Nanobody variants against a DUF3718 domain-containing protein from Methylovulum

Target sequence: MNTAKTLLSLFALSIATGSSHAAPPALTTASFIKHELSFEQCQQSTKEIMGKMNLEIEDHGNGTIGGFGEQSVAVVNCHRLDDATYVQIAVSSQKQEAAETIMHYLTSYLRSHAGNQGTNPPGSAIKPGYPQ

Starting nanobody, numbered sequentially along the chain: EVQLVESGGGVVQPGGSLRLSCAASGFTFSFRIMYWYRQAAGIERELIASIRVNGGTNYADSVKGRFTISRDNSENTMYLQMNSLRAEDTGLYYCVKPSFELVNFVYTRRFDHWGQGTLVTVSS

Backbone model:
Amino acid sequence: MNTAKTLLSLFALSIATGSSHAAPPALTTASFIKHELSFEQCQQSTKEIMGKMNLEIEDHGNGTIGGFGEQSVAVVNCHRLDDATYVQIAVSSQKQEAAETIMHYLTSYLRSHAGNQGTNPPGSAIKPGYPQ
Amino acid sequence: EVQLVESGGGVVQPGGSLRLSCAASGFTFSFRIMYWYRQAAGIERELIASIRVNGGTNYADSVKGRFTISRDNSENTMYLQMNSLRAEDTGLYYCVKPSFELVNFVYTRRFDHWGQGTLVTVSS
């Protein structure tokens, strides 16, 4: 039963000639509650990690922060709770690896909260020219 | 309040050079792509150069190889070095800060912050 191998061969040929249509963009989402992260720290840390990724940053002033690359868009919503912050993240990109990488850096930075467990994503670990 | 103040315009002969500056305030300059536009009399405003957050640049074909955009994030200032100036480069030069508006979960890019412009006149 070699159906998967046959499909891979046809897919490789299609890649060589397949510029005639656009694939849908990748989308990744995450959400979590972080007790050690205040609403203000959520916003500041989001801008810090987006800056390290060289994303253009739009701070809407209400807990929503957009990050923009050449092929990618990220949004982080920080929501104030009584003793915690609820964080929602969405990343869309024309490249699945870029969407996954941006999401990884956003979640790793915000879950770790840079002030106390602050391994910044290594600057060298952010691939040149991507995940933008 | 966002403020963009252009300077460095003036009168030069063809083949001459000018350096324009845009002093920015009221926003985090290092977060933003920035643009130079120009407007000649009777013509729509024209995008001539852009500079991204990472320093990457793009130019209109009419100015490639003659104009250089740059930025100094520590001084909140963008520059346009204009060399080999021609009569058709005459116009009012604007720096522009875009924004992204989020309405109904859709981001829309807006060009809603413009400086007052600095006049460049290339004449013999």
């Amino acid at each position: 039963m070699n159906t998967a191998k046959t499909l891979l061969s046809l897919f490789a040929l299609s890649i060589a000639t397949g510029s005639s249509h656009a694939a849908p963009p990748a989308l990744t989402t995450a959400s979590f509650i972080k007790h050690e992260l205040s609403f203000e720290q959520c916003q500041q840390s989001t801008k810090e990690i987006m800056g390290k990724m060289n994303l253009e940053i739009e701070d809407h002033g209400n807990g929503t922060i957009g990050g923009f690359g050449e092929q990618s868009v990220a949004v982080v919503n920080c929501h104030r709770l009584d003793d915690a912050t609820y964080v929602q993240i969405a990343v869309s990109s024309q490249k699945q690896e870029a969407a996954e990488t941006i999401m990884h850096y956003l979640t790793s930075y915000l879950r770790s909260h840079a002030g106390n467990q602050g391994t910044n994503p290594p600057g060298s670990a952010i691939k040149p020219g991507y995940p933008q | 309040e966002v403020q963009l103040v252009e300077s460095g315009g003036g009168v030069v002969q063809p083949g001459g050079s000018l350096r324009l500056s845009c002093a920015a305030s009221g926003f985090t300059f290092s977060f933003r792509i920035m643009y130079w536009y120009r407007q000649a009399a009777g013509i729509e405003r024209e995008l001539i150069a852009s500079i991204r957050v990472n320093g990457g640049t793009n130019y209109a074909d009419s100015v490639k190889g003659r104009f250089t955009i740059s930025r100094d994030n520590s001084e909140n200032t963008m520059y346009l070095q204009m060399n080999s100036l021609r009569a058709e480069d005459t116009g009012l030069y604007y720096c522009v800060k875009p924004s992204f508006e989020l309405v109904n979960f859709v981001y829309t890019r807006r060009f809603d912050h413009w400086g007052q412009g600095t006049l460049v006149t290339v004449s013999s």

All structures, and every gain, loss or lack of change described here, were computed rather than measured.

1. Phe100Met/Tyr107Leu replaced two aromatic residues in the binder's CDR3. Phe100 had rested on target Phe68 and made a backbone hydrogen bond to Glu58, while Tyr107 had hydrogen-bonded to target His60 and lain against His60, Phe68 and Val73. The variant ranked worse than the starting design, which remained the current lead. It could not be placed reliably on the target, possibly because aliphatic chains substituted poorly for one or both rings.

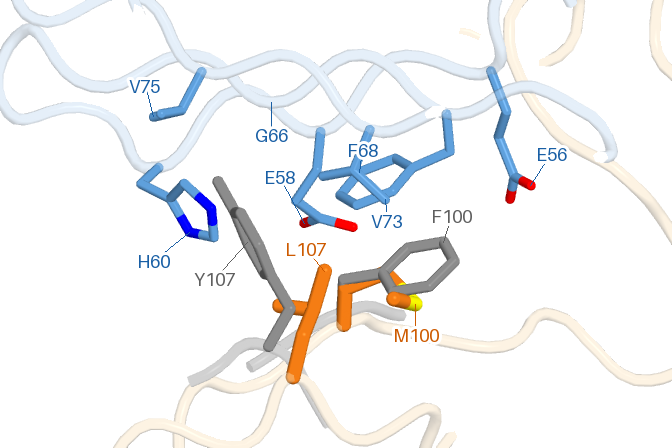
Phe100Met/Tyr107Leu overlaid on the earlier pose near target Glu58, His60 and Phe68, with old side chains gray, new ones orange and target residues blue. Only one of the repeated predictions is pictured each time, with dashes for its possible hydrogen bonds; a bond that most other predictions lack is treated as absent in the text.

2. Phe31Pro/Ile33Leu altered CDR1, where Phe31 had touched target Ile57 and Ile33 had touched target Glu56, each also forming a backbone hydrogen bond with its partner. The pair was predicted to bind worse. No dependable pose emerged. Proline lacks an amide hydrogen and restricts the main chain, so it may have disturbed the pairing with Ile57, although its effect was not isolated.

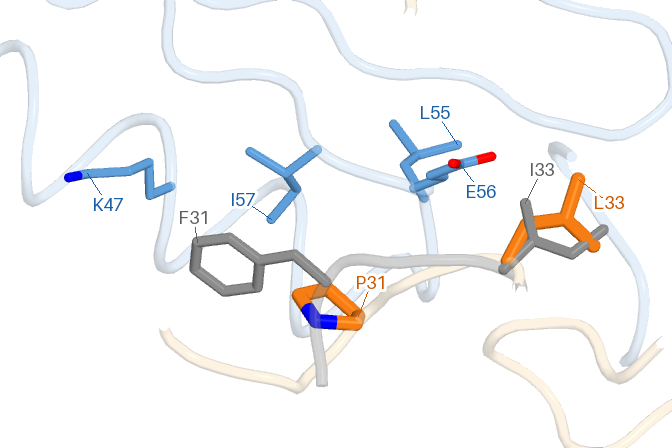
Phe31Pro/Ile33Leu overlaid on the earlier pose beside target Glu56 and Ile57.

3. Phe31Tyr added a hydroxyl to the ring that lay against target Ile57. This variant ranked better and became the current lead. Tyr31 kept both the packing and the backbone pairing with Ile57, while binder Ile33 lost its backbone hydrogen bond to target Glu56. These contacts did not explain the gain.

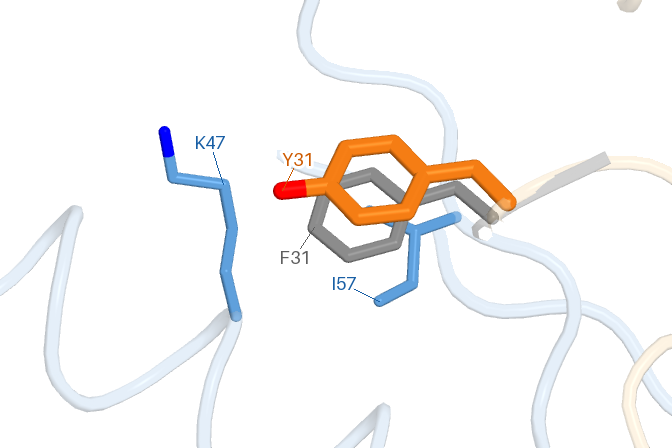
Phe31Tyr beside target Lys47 and Ile57.

4. Tyr107Phe removed the hydroxyl from a residue that had hydrogen-bonded to target His60 and contacted His60, Phe68, Val73 and Val75. A large predicted loss followed, and the binding arrangement became uncertain. Because only the hydroxyl differed, its bond to His60 probably helped anchor the ring on this largely hydrophobic patch.

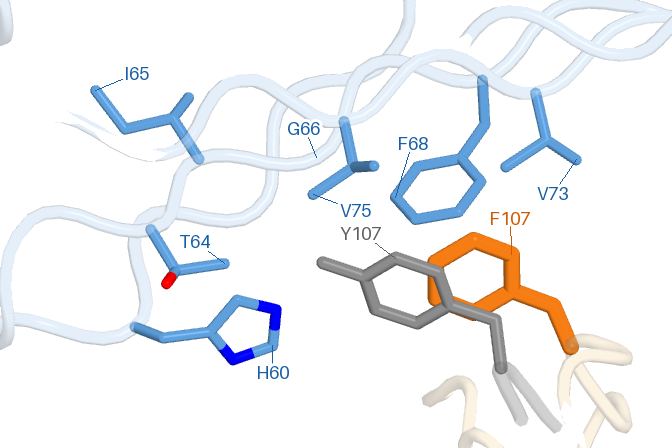
Tyr107Phe overlaid on the earlier pose among target His60, Phe68, Val73 and Val75.

5. Arg32Lys/Ile33Ser changed two CDR1 residues that had leaned on target Glu56, with Arg32 also forming salt bridges to Glu56 and Glu58. The variant was expected to be a far stronger binder and was carried forward. Lys32 retained both salt bridges, and Ser33 hydrogen-bonded to Glu56 through its backbone and side chain. Binder Val53 and Phe100 gained packing against target Glu56 and Glu58, respectively. A smaller residue at 33 may have let the loop settle against this acidic strand, but neither mutation could be credited alone.

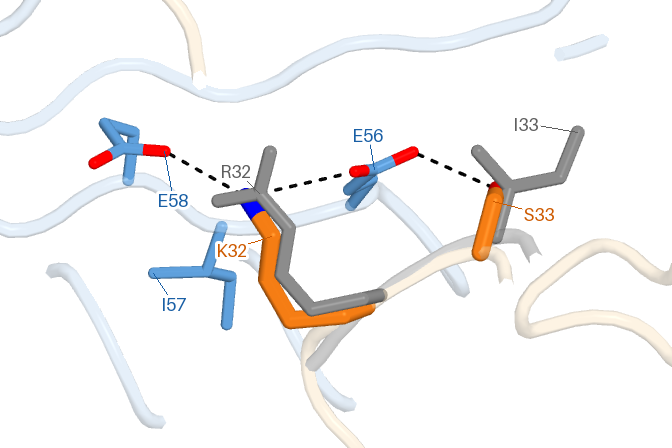
Arg32Lys/Ile33Ser facing target Glu56, Ile57 and Glu58.

6. Ser33Lys/Tyr107Thr exchanged the serine bonded to target Glu56 and the tyrosine covering target His60, Phe68 and Val75. It ranked far worse than the current lead and gave no trustworthy pose. Threonine was probably too short to span the tyrosine's patch, and lysine may have been too bulky at 33 despite its complementary charge.

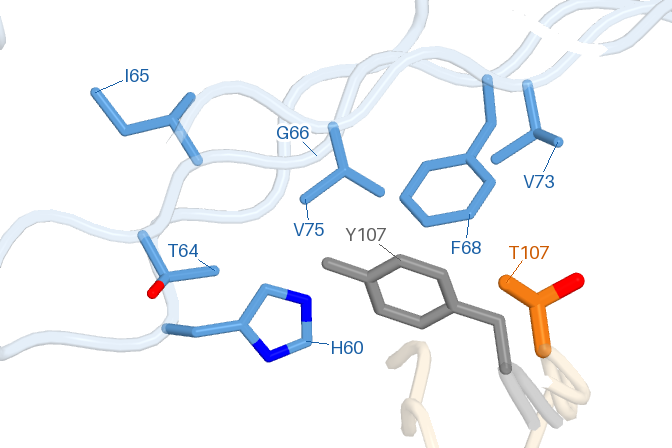
Tyr107Thr near target His60, Phe68, Val73 and Val75.

7. Ser33Ala deleted the hydroxyl that had hydrogen-bonded to target Glu56. Predicted binding was essentially unchanged, and serine was retained. Ala33 only grazed Glu56, while binder Lys32 traded its salt bridge with that residue for a hydrogen bond to the backbone of target Ile57. Small size therefore seemed more important at 33 than the hydroxyl.

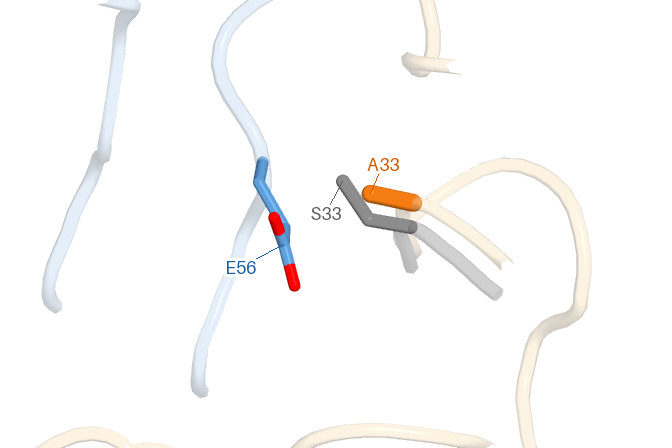
Ser33Ala beside target Glu56.

8. Ser33Gly/Phe100Met removed the side chain bonded to target Glu56 and replaced the ring lying across target Glu56, Glu58 and Phe68. The variant ranked about level with the current lead and was not adopted. Gly33 kept the backbone bond to Glu56, Met100 kept the one to Glu58 and still touched Glu58 and Phe68, and binder Lys32 gained a bond to the target's Ile57 backbone. Methionine's tolerance here suggested that Tyr107Leu had been the costlier mutation in variant 1, albeit in a different background.

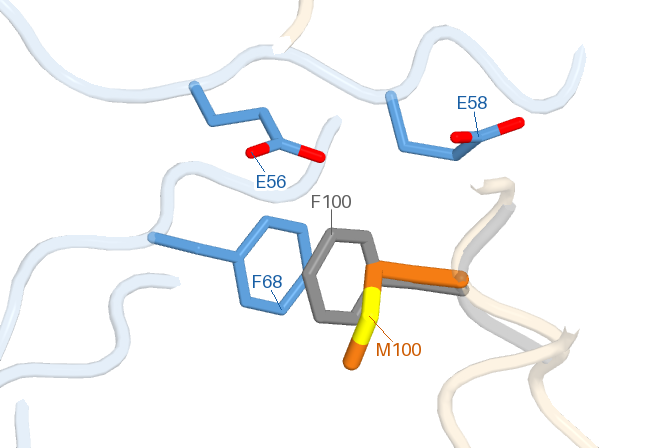
Phe100Met against target Glu56, Glu58 and Phe68.

9. Tyr31Phe/Tyr107Phe stripped the hydroxyls from Tyr31, which had contacted target Lys47 and Ile57, and Tyr107, the hydrogen-bond partner of target His60. The variant was predicted to bind far worse. Both rings kept their packing, and the backbone pairing with Ile57 survived, but the bond to His60 disappeared. Together with variant 4, this implied that aromatic packing alone was insufficient at 107.

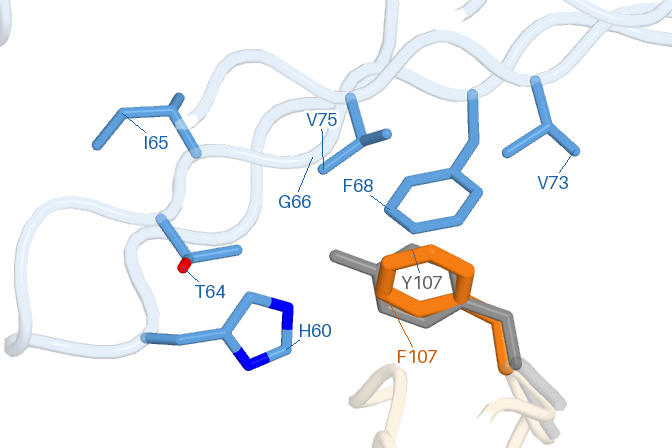
Tyr107Phe among target His60, Phe68, Val73 and Val75.

10. Tyr31Arg/Ser33Arg put long cationic chains in place of the ring on target Lys47 and Ile57 and the serine on target Glu56. The result was a large predicted loss, with no well-defined placement. Arg31 may have been repelled by Lys47, and Arg33 may have crowded the strand.

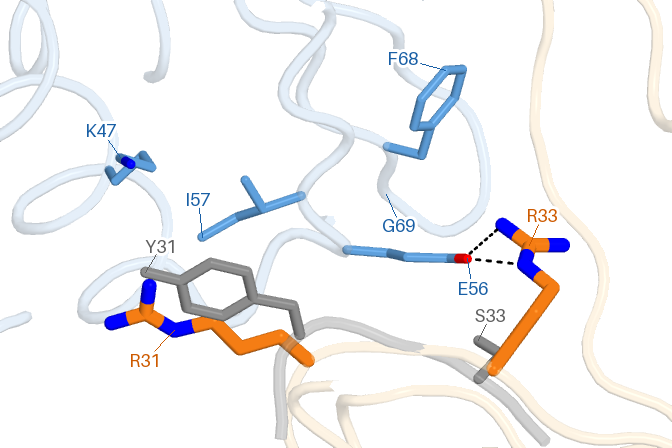
Tyr31Arg/Ser33Arg near target Lys47, Glu56 and Ile57.

11. Ser99Asp changed a CDR3 residue that had only brushed target Glu58. The ranking hardly moved, and the current lead stood. Asp99 brought a negative charge close to Glu58 without an evident penalty, perhaps because solvent screened the repulsion at this marginal contact.

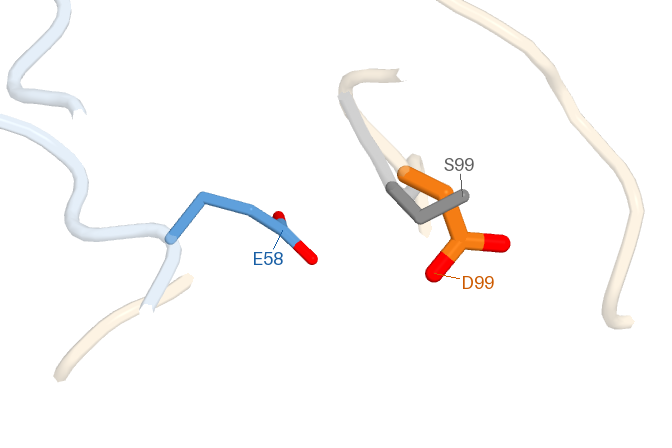
Ser99Asp beside target Glu58.

12. Tyr31Phe/Ser33Ile restored two starting residues, replacing the tyrosine against target Lys47 and Ile57 and the serine bonded to target Glu56. This was expected to be a much weaker binder. Phe31 held on to Ile57 but no longer touched Lys47, and Ile33 met Glu56 without either hydrogen bond. The outcome fitted a preference for tyrosine at 31 and a small residue at 33, without separating the two.

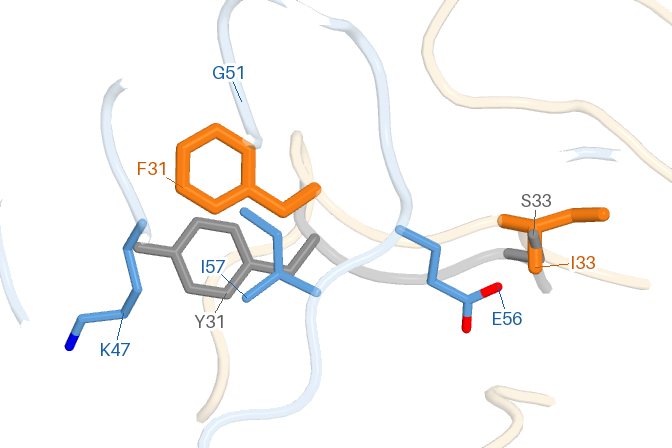
Tyr31Phe/Ser33Ile near target Lys47, Glu56 and Ile57.

13. Lys32Arg/Phe100His replaced the lysine bridging target Glu56 and Glu58 and the ring touching both glutamates and Phe68. The pair ranked far worse. Arg32 bonded to the target's Ile57 backbone but kept only the Glu58 salt bridge. His100 retained the packing and hydrogen-bonded to Glu56, but lost the backbone bond to Glu58. Elsewhere, binder Tyr31 left target Lys47, binder Leu102 reached His60, and binder Arg109 formed a salt bridge with Glu56 and touched Phe68. The added contacts apparently failed to offset a poorer fit along the strand, for which either mutation could have been responsible.

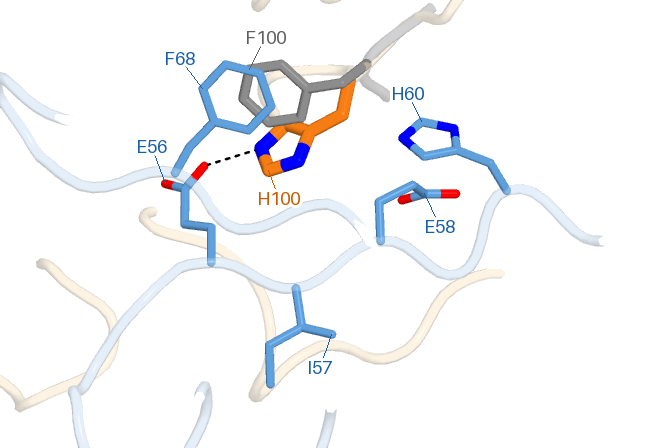
Phe100His among target Glu56, Glu58, His60 and Phe68.

14. Tyr31Asp substituted a short acidic side chain for the ring resting on target Lys47 and Ile57. It was predicted to bind far worse, and no reliable complex was obtained. Any attraction to Lys47 was presumably outweighed by the missing aromatic surface and the cost of placing a charge beside hydrophobic Ile57.

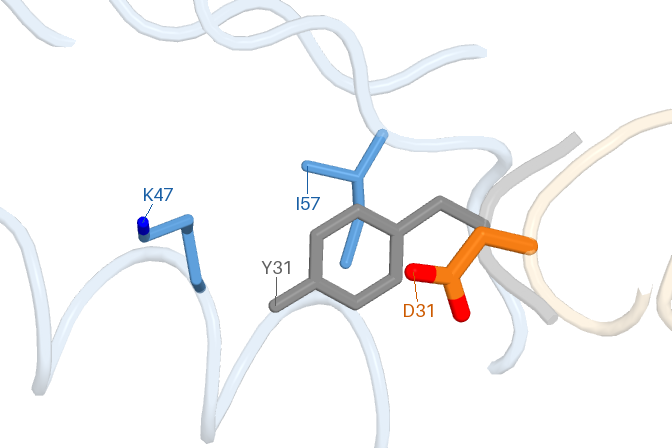
Tyr31Asp beside target Lys47 and Ile57.

15. Phe100Tyr/Phe105Gly altered two CDR3 rings, of which Phe100 had contacted target Glu56, Glu58 and Phe68, whereas Phe105 had no consistent target partner. The variant ranked better and became the current lead. Tyr100 preserved the packing and the backbone bond to Glu58, and Gly105 likewise made no lasting contact. The unchanged contacts left the gain unexplained, and it could not be assigned to either mutation.

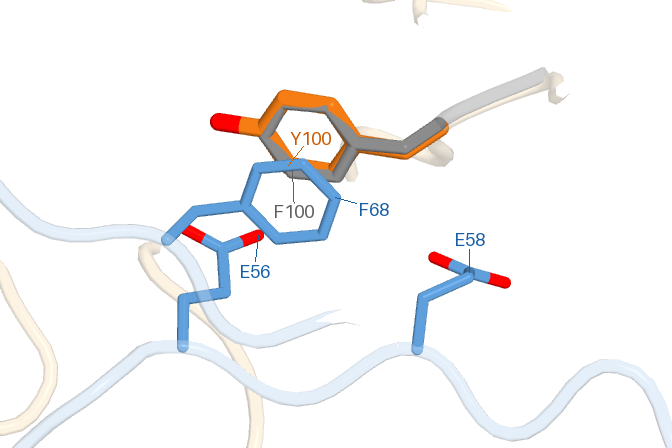
Phe100Tyr against target Glu56, Glu58 and Phe68.

The best design overall was variant 15, which carried Phe31Tyr/Arg32Lys/Ile33Ser/Phe100Tyr/Phe105Gly, ranked far better than the start and had a confidently modelled interface.

Final sequence: EVQLVESGGGVVQPGGSLRLSCAASGFTFSYKSMYWYRQAAGIERELIASIRVNGGTNYADSVKGRFTISRDNSENTMYLQMNSLRAEDTGLYYCVKPSYELVNGVYTRRFDHWGQGTLVTVSS

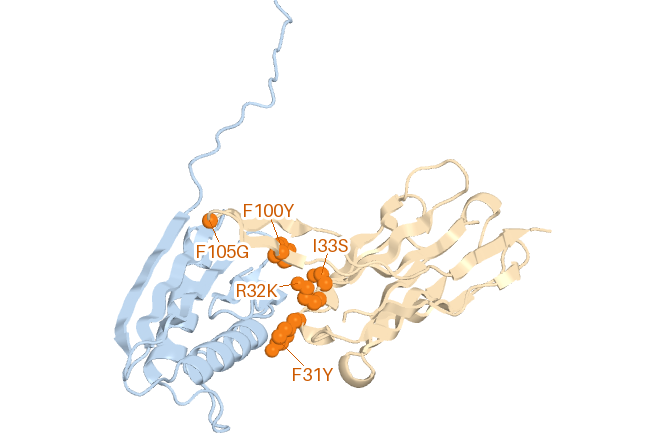
The final complex, with the target pale blue, the binder pale orange and side chains that differ from the start shown as orange spheres.

Overall, the predictions favored a binder that gripped the target's Glu56–Glu58 strand with CDR1 and covered the neighboring hydrophobic patch with CDR3. In CDR1, this meant tyrosine at 31 against target Lys47 and Ile57, a cation at 32 between the glutamates (lysine in the best designs), and a small residue at 33, where serine, alanine and glycine were all accommodated. In CDR3, position 107 called for tyrosine, with its ring on target Phe68, Val73 and Val75 and its hydroxyl bonded to His60. Position 100 accepted tyrosine, phenylalanine or methionine, each touching Phe68 and keeping the backbone bond to Glu58, while the ring at 105 appeared dispensable. CDR2 was not varied, but its Arg52 formed a salt bridge with target Glu70, and its Val53 and Asn54 lay against the target's own Asn54.

The predictions most clearly disfavored removing the hydroxyl of binder Tyr107 or placing aspartate at 31. On the less direct evidence of paired mutations, they also disfavored proline or arginine at 31, bulky residues at 33, and Arg32 combined with His100. Adding positive charge to CDR1 brought no predicted benefit, despite the acidic strand it faced.